Side-chain swaps in a nanobody against a FeoA-like protein

Target, ferrous iron transporter FeoA-like domain-containing protein: MPLAFAKSGDVLTVIRIGGSPKVRSHLENLGITLGAPITVVQNTPSGIIVNIRDSRVAISMEMANKIFVQ

Starting nanobody, numbered sequentially along the chain: DVQLVESGGGLVQAGGSLRLSCAASGFTIRDSIMYWGRQAPGKGREWVSDIFPGDGKTYYASSVKGRFTISRDNAKNTLYLQMNNLKPEDTALYYCVKPDDSDDVDSDLVWGQGTQVTVSS

Predicted starting complex, target first:
């Protein structure tokens, strides 16, 4: 499931990262790696706010569509 | 030029089956993550199922698991959704999606126009 479809309060695990190797490296620098737990704080039309390793990260909707979770 | 064209929708009785097709052009479907979404009248968009390149793993929304099967035919560059045991709540515009895999972090999705599925009771 794309992260863009996740709801506030969801606790999810990253199963795949789409996009080019450059995009994947960018997401990995934010802590978004295979097997990483993500808590969805807020989903808005402009983007999604998640909690990763006790840090809040704002992800554009375009990037949220490249992150696959379960 | 990337394009996705859905077909195979229609009117079907509850308990019936349909097979949706998504003809892809401008890229190789084998190498891409692909998914089906749907939108019912007056509702937001809903994720239905995805298929991954490589291992070909598939995932399903809980509402369709066991009834729907996503697959692809790489020779025809086409994505499929087999829908069995259809219910009135499956009534929606169904569309296939290719996540953008460019280096542009701000790039958007490629979407098909969709194919209407209507399930009567």
């Amino acid at each position: 499931m794309p992260l863009a479809f996740a709801k506030s309060g969801d606790v999810l695990t990253v199963i795949r990262i789409g996009g080019s190797p450059k995009v994947r490296s960018h997401l990995e620098n934010l802590g978004i790696t295979l097997g990483a737990p993500i808590t969805v704080v807020q989903n808005t039309p402009s983007g999604i706010i998640v909690n990763i390793r006790d840090s809040r990260v704002a992800i554009s909707m375009e990037m949220a569509n490249k992150i696959f979770v379960q | 030029d990337v394009q996705l064209v859905e077909s195979g929708g229609g009117l079907v009785q509850a308990g019936g089956s349909l097979r949706l097709s998504c003809a892809a052009s401008g890229f190789t479907i084998r190498d891409s993550i692909m998914y089906w979404g749907r939108q019912a009248p007056g509702k937001g968009r809903e994720w239905v199922s995805d298929i991954f390149p490589g291992d070909g793993k598939t995932y399903y929304a809980s509402s369709v698991k066991g009834r729907f099967t996503i697959s692809r035919d790489n020779a025809k560059n086409t994505l499929y959704l087999q829908m069995n045991n259809l219910k009135p709540e499956d009534t929606a515009l169904y569309y296939c999606v290719k996540p953008d895999d460019s280096d542009d972090v701000d790039s958007d999705l490629v979407w098909g126009q969709g194919t209407q599925v209507t399930v009567s009771s």

All structures and outcomes here are computed predictions, with no measurements behind them.

1. The first candidate was V105F+D106F in CDR3, where V105 rested on target M63 and D106 grazed target E62. It was predicted to bind about as strongly as the starting design, which remained the current lead. F105 spread onto the target's helical K22, V23 and H26 as well, while F106 stayed peripheral. Covering more surface evidently wasn't enough.

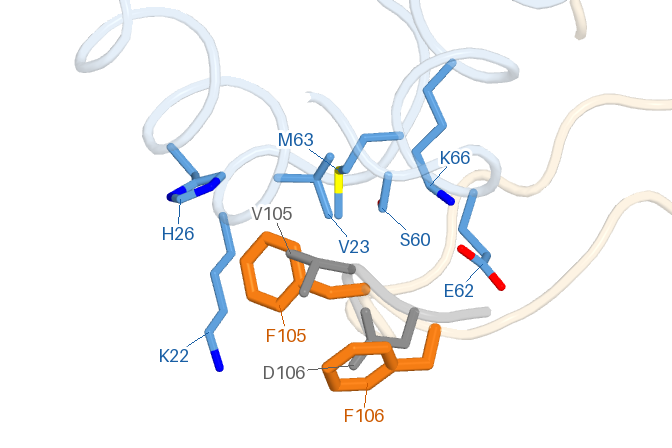
V105F+D106F near target K22, V23, H26, E62 and M63, with old side chains in gray, new ones in orange and target residues in blue. Each close-up shows one of several predicted models, with close polar atoms joined by dashes; the description keeps to bonds found in a majority of the models.

2. Y59A+D101E changed CDR2's Y59, which lay against target I15, and CDR3's D101, which touched target G19 and hydrogen-bonded backbone to backbone with target S20. Predicted binding was weaker than for the current lead. A59 lost steady contact, and E101 kept G19 but dropped the hydrogen bond. Either loss could have been responsible.

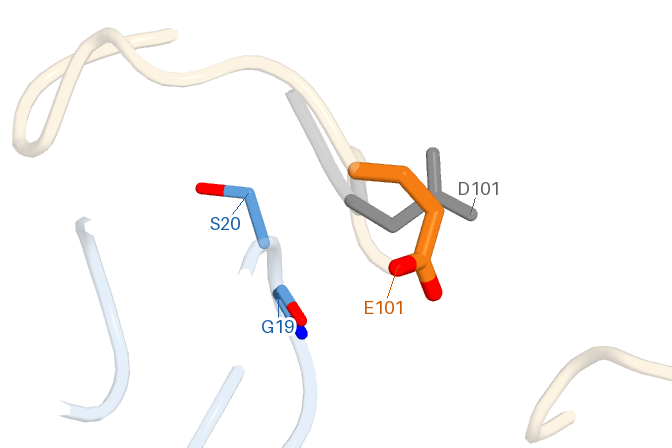
D101E beside target G19 and S20.

3. D108N neutralized a CDR3 aspartate that sat close to another negative charge, target E62. Against the current lead, its modelled binding was judged equivalent. N108 had no lasting target contact, so any repulsion it relieved was probably minor.

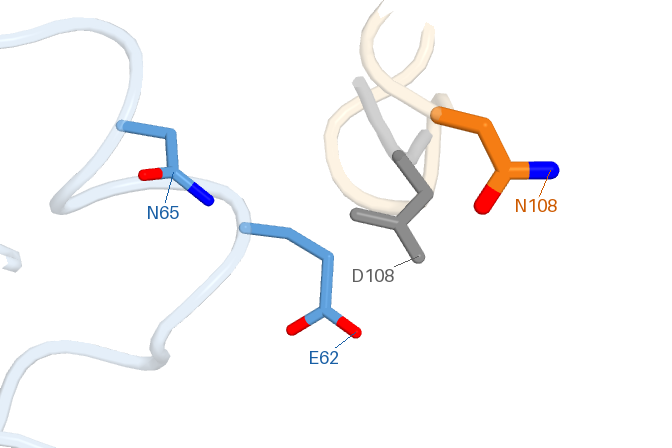
D108N with target E62 and N65.

4. D106Y put an aromatic ring where the binder's aspartate only brushed target E62. Computed affinity turned out essentially unchanged. The tyrosine made no more of that contact, suggesting a position on the fringe of the interface.

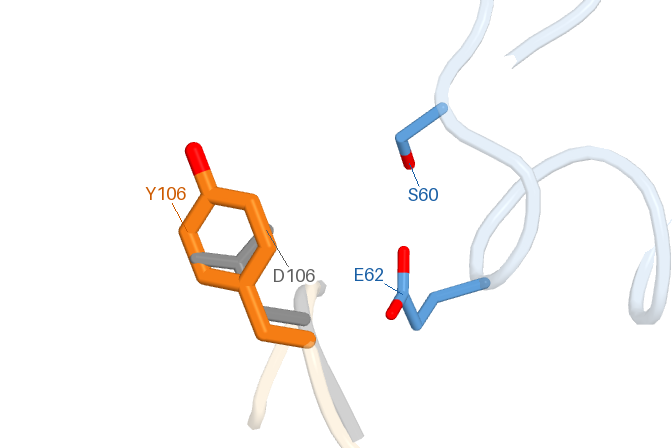
D106Y near target S60 and E62.

5. F52I+S107L replaced a CDR2 ring lying across the target's strand residues I15, R16 and F68, and a CDR3 serine hydrogen-bonded to target K66. With these swaps, recognition was predicted to deteriorate sharply. The binder could not be placed reliably, leaving no new contacts to interpret. Losing the flat aromatic face, the serine hydroxyl or both may have been the cause.

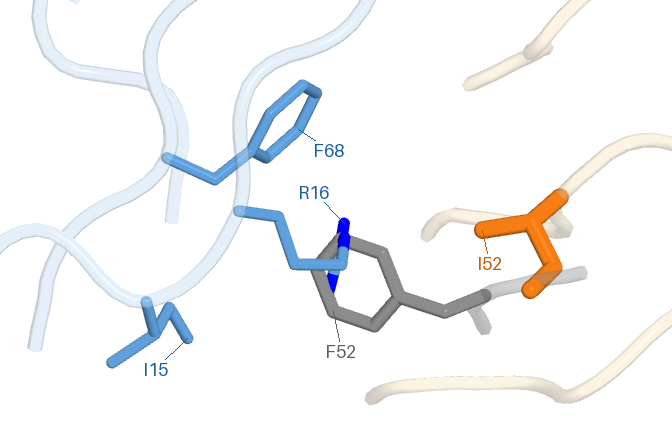
F52I with target I15, R16 and F68.

6. Y59F removed just the hydroxyl from the binder tyrosine resting on target I15. Basically, this left predicted binding where it was. F59 still met I15, though binder D103 slipped off target K22. The ring seemed sufficient at this position.

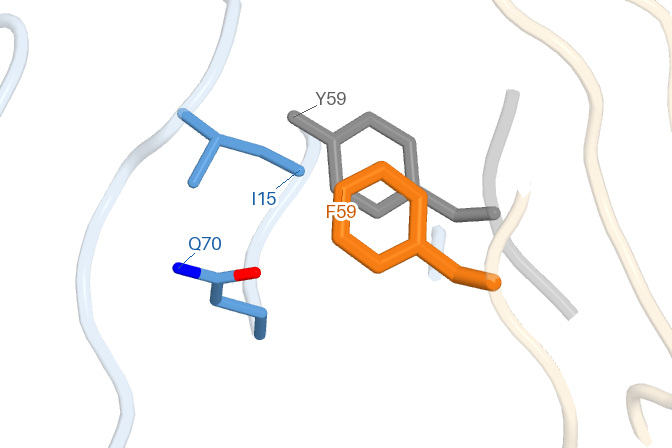
Y59F beside target I15 and Q70.

7. In Y35L+D104S, the original CDR1 tyrosine touched target P2, F5 and F68, while the CDR3 aspartate skimmed target K66. The candidate was expected to bind about as well as the current lead. L35 retained only P2, and S104 had no steady partner. Binder W47 left target P2 and binder D103 left target K22, but binder W111 picked up target F5, perhaps compensating.

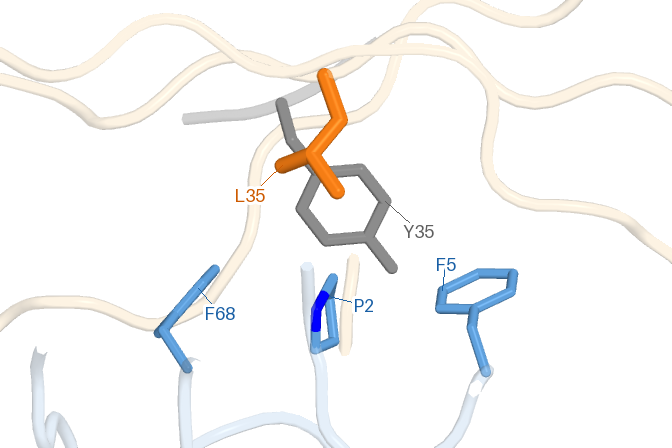
Y35L among target P2, F5 and F68.

8. D108K reversed the binder's negative charge next to target E62. Modelled binding strength seemed level with the current lead, still the starting design. K108 formed no salt bridge or other persistent contact. As with asparagine, changing the charge here appeared to buy little.

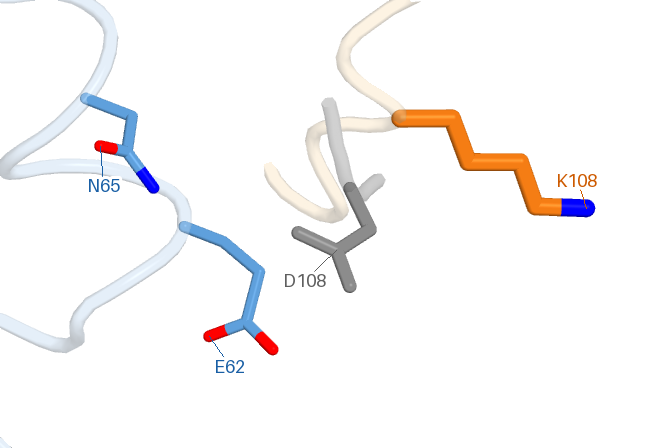
D108K near target E62 and N65.

9. V105I+D106N revisited the binder valine on target M63 and the aspartate at the edge of target E62. Its predicted binding was judged better, and it became the current lead. I105 reached target V23 and H26 while keeping M63, and N106 remained marginal. Backbone hydrogen bonds appeared from binder I105 and S107 to target K66, and from binder P53 to target R16. Isoleucine may have fitted this partly hydrophobic helical patch better than the bulkier phenylalanine, though neither swap was tried alone.

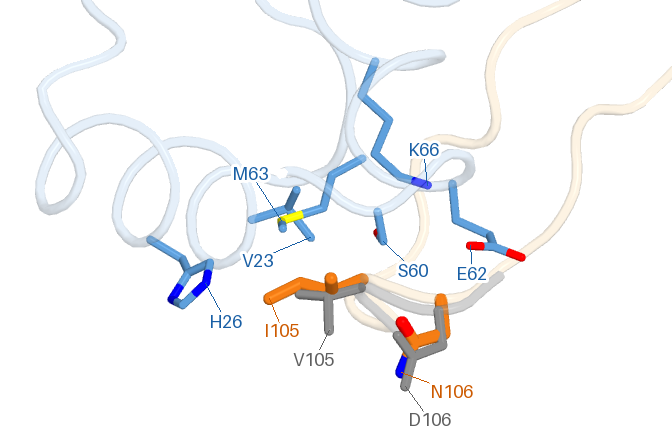
V105I+D106N with target V23, H26, E62, M63 and K66.

10. Y59W enlarged the binder ring that sat on target I15. Computed affinity came out lower than the current lead's. W59 kept I15 and hydrogen-bonded to target Q70, but contacts shifted elsewhere. Target R16 traded its salt bridge with binder D55 and hydrogen bond with binder P53 for packing contacts, and target K66 exchanged a backbone bond with binder I105 for one with binder D100. Accommodating the indole probably cost more than it returned.

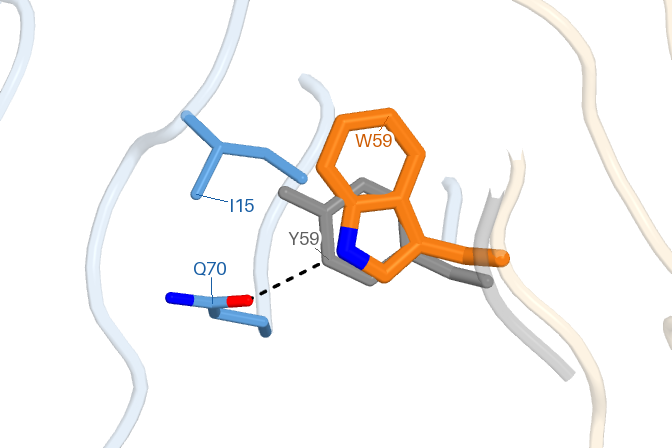
Y59W next to target I15 and Q70.

11. D103Y replaced a CDR3 aspartate that hydrogen-bonded to target S20 and leaned on target K22. Recognition was predicted to suffer with this swap. Y103 merely rested against S20, and binder D101 lost its backbone bond there. The salt bridge from binder D55 to target R16 also went, although binder D100 gained one with target K66. A small polar group seemed to suit this target loop better than a large ring.

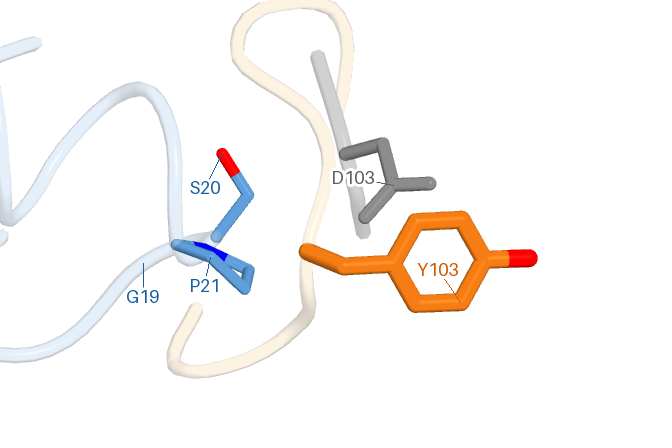
D103Y near target G19, S20 and P21, with the old binder overlaid on the new pose.

12. D100S removed a CDR3 charge that made only glancing contact with target G19 and K66. In short, it pushed predicted binding upward and was carried into the current lead. S100 touched those residues just as lightly, and binder S107 lost its side-chain hydrogen bond to K66. The contacts did not explain the gain.

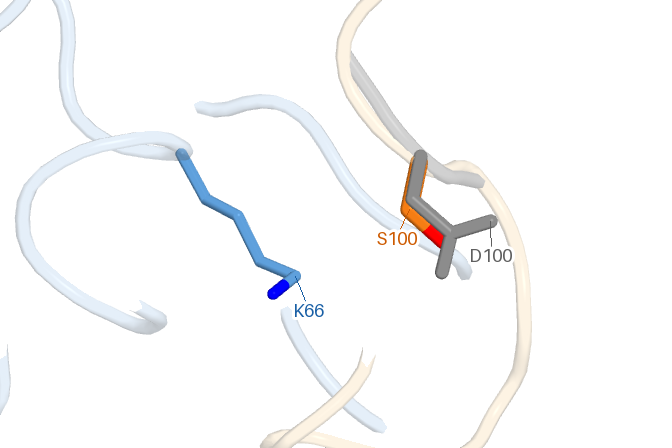
D100S beside target K66.

13. L109P changed the CDR3 leucine lying against target N65. This candidate was modelled as binding more strongly and took over as the current lead. P109 kept N65, and binder S100 gained a backbone-to-backbone hydrogen bond with target G19. Meanwhile, binder Y35 left target F68, and binder D108 came close to the like-charged target E62. Proline's restricted backbone may have favored a useful loop shape.

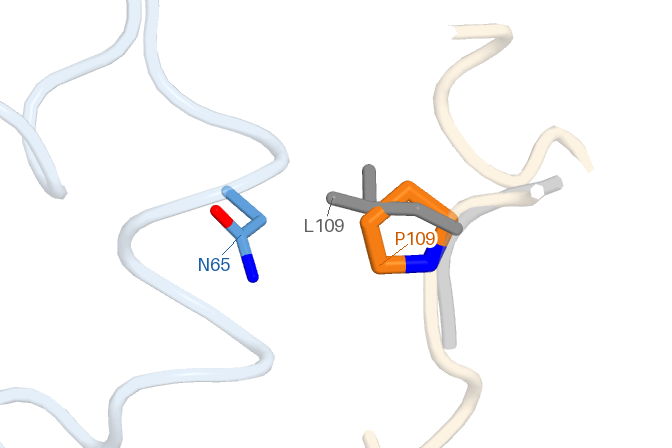
L109P with target N65.

14. P99V+P109Q replaced the CDR3 prolines touching target F68 and N65, respectively. Predicted binding strength was higher, making this the current lead. V99 contacted target K66 as well as F68, Q109 stayed on N65, and binder D50 also reached F68. Fuller packing around valine was a plausible reason, but the swaps were not separated. Proline at 109 was apparently dispensable in this combination.

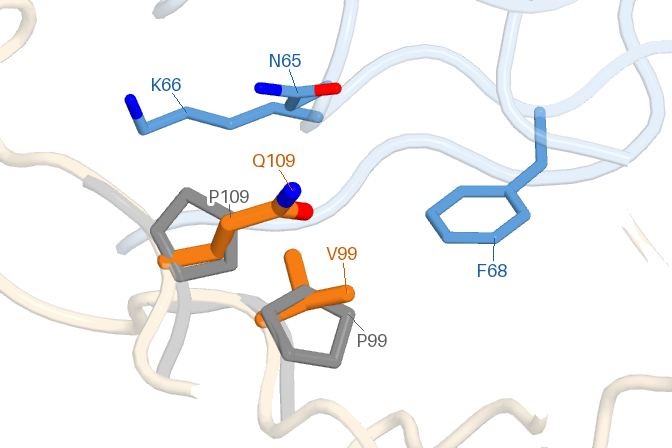
P99V+P109Q with target N65, K66 and F68.

15. D104R flipped the charge of a CDR3 residue that scarcely reached target V23 and K66. Its computed binding was judged far worse than the current lead's. R104 remained peripheral, yet binder S100, D101 and S102 lost their backbone pairing with target G19 and S20. New hydrogen bonds from binder S107 to target K66 and binder Q109 to target N65 did not make up for it. Since serine had been tolerated here in an earlier pair, arginine's bulk or positive charge probably disturbed the loop.

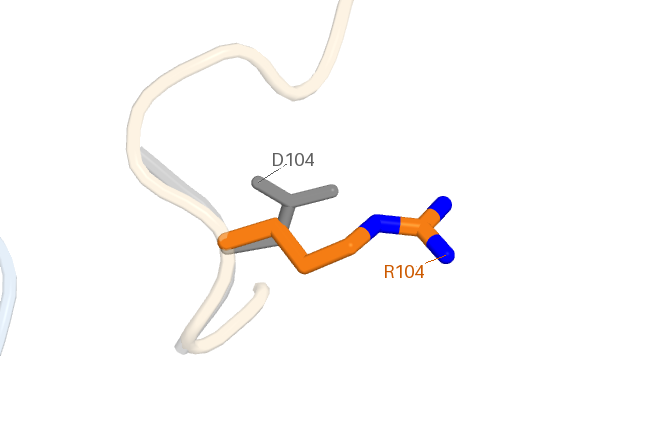
D104R, with no target residue near enough to be drawn.

16. V99A+D108G trimmed the binder valine on target K66 and F68, and the aspartate pressed against target E62. Predicted affinity turned out much lower than the current lead's. A99 kept only F68, and G108 had no stable contact. Binder D50 left F68, while binder D101 and S102 lost their backbone pairing with target S20. Reduced packing, glycine's flexibility or both could have loosened CDR3.

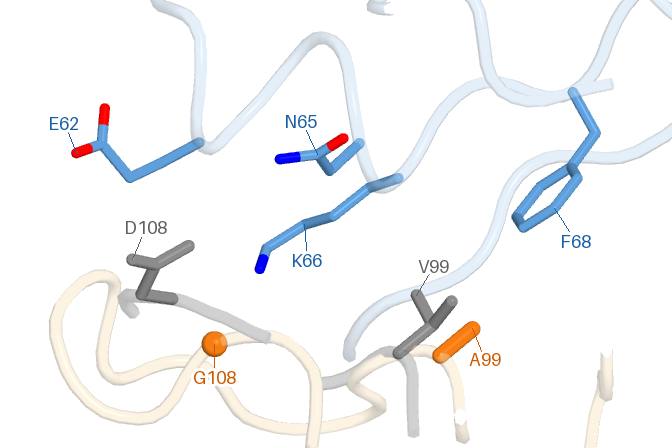
V99A+D108G near target E62, N65, K66 and F68.

The best design overall was candidate 14, carrying P99V+D100S+V105I+D106N+L109Q. It was predicted to bind far better than the starting nanobody, with a confidently modelled interface.

Final sequence: DVQLVESGGGLVQAGGSLRLSCAASGFTIRDSIMYWGRQAPGKGREWVSDIFPGDGKTYYASSVKGRFTISRDNAKNTLYLQMNNLKPEDTALYYCVKVSDSDDINSDQVWGQGTQVTVSS

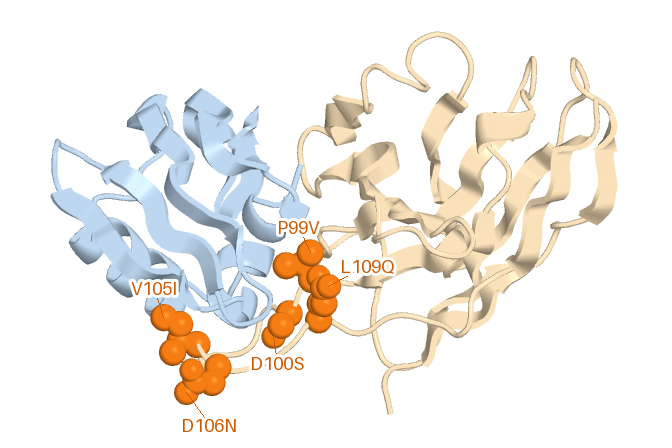
The whole final complex, with the target in pale blue, the binder in pale orange and side chains that differ from the start as orange spheres.

For this target, the predictions favored aromatic and hydrophobic cover over its strands and N-terminus. Binder F52 lay on target I15, R16 and F68, flanked by binder I33 and by tyrosine or phenylalanine at 59. Binder Y35 and W47 covered target P2 and F5, although leucine at 35 was tolerated in a paired swap. Binder D55 supplied a salt bridge to target R16, and binder D50 a hydrogen bond to the backbone of target M1.

In CDR3, they favored a loop whose residues 100 to 102 paired with the backbone of target G19 and S20, with serine at binder position 100 and aspartate at 103. The preferred combinations put medium-sized branched side chains on the target: V99 against its K66 and F68, and I105 against its V23, H26 and M63. Binder position 106 was permissive, 108 accepted asparagine or lysine, and proline or glutamine at 109 kept contact with target N65.

The predictions argued against tryptophan at binder position 59, tyrosine at 103 and especially arginine at 104, along with the pairs Y59A+D101E, F52I+S107L and V99A+D108G. The recurring thing to avoid was losing the backbone pairing with target S20, even when new contacts appeared elsewhere.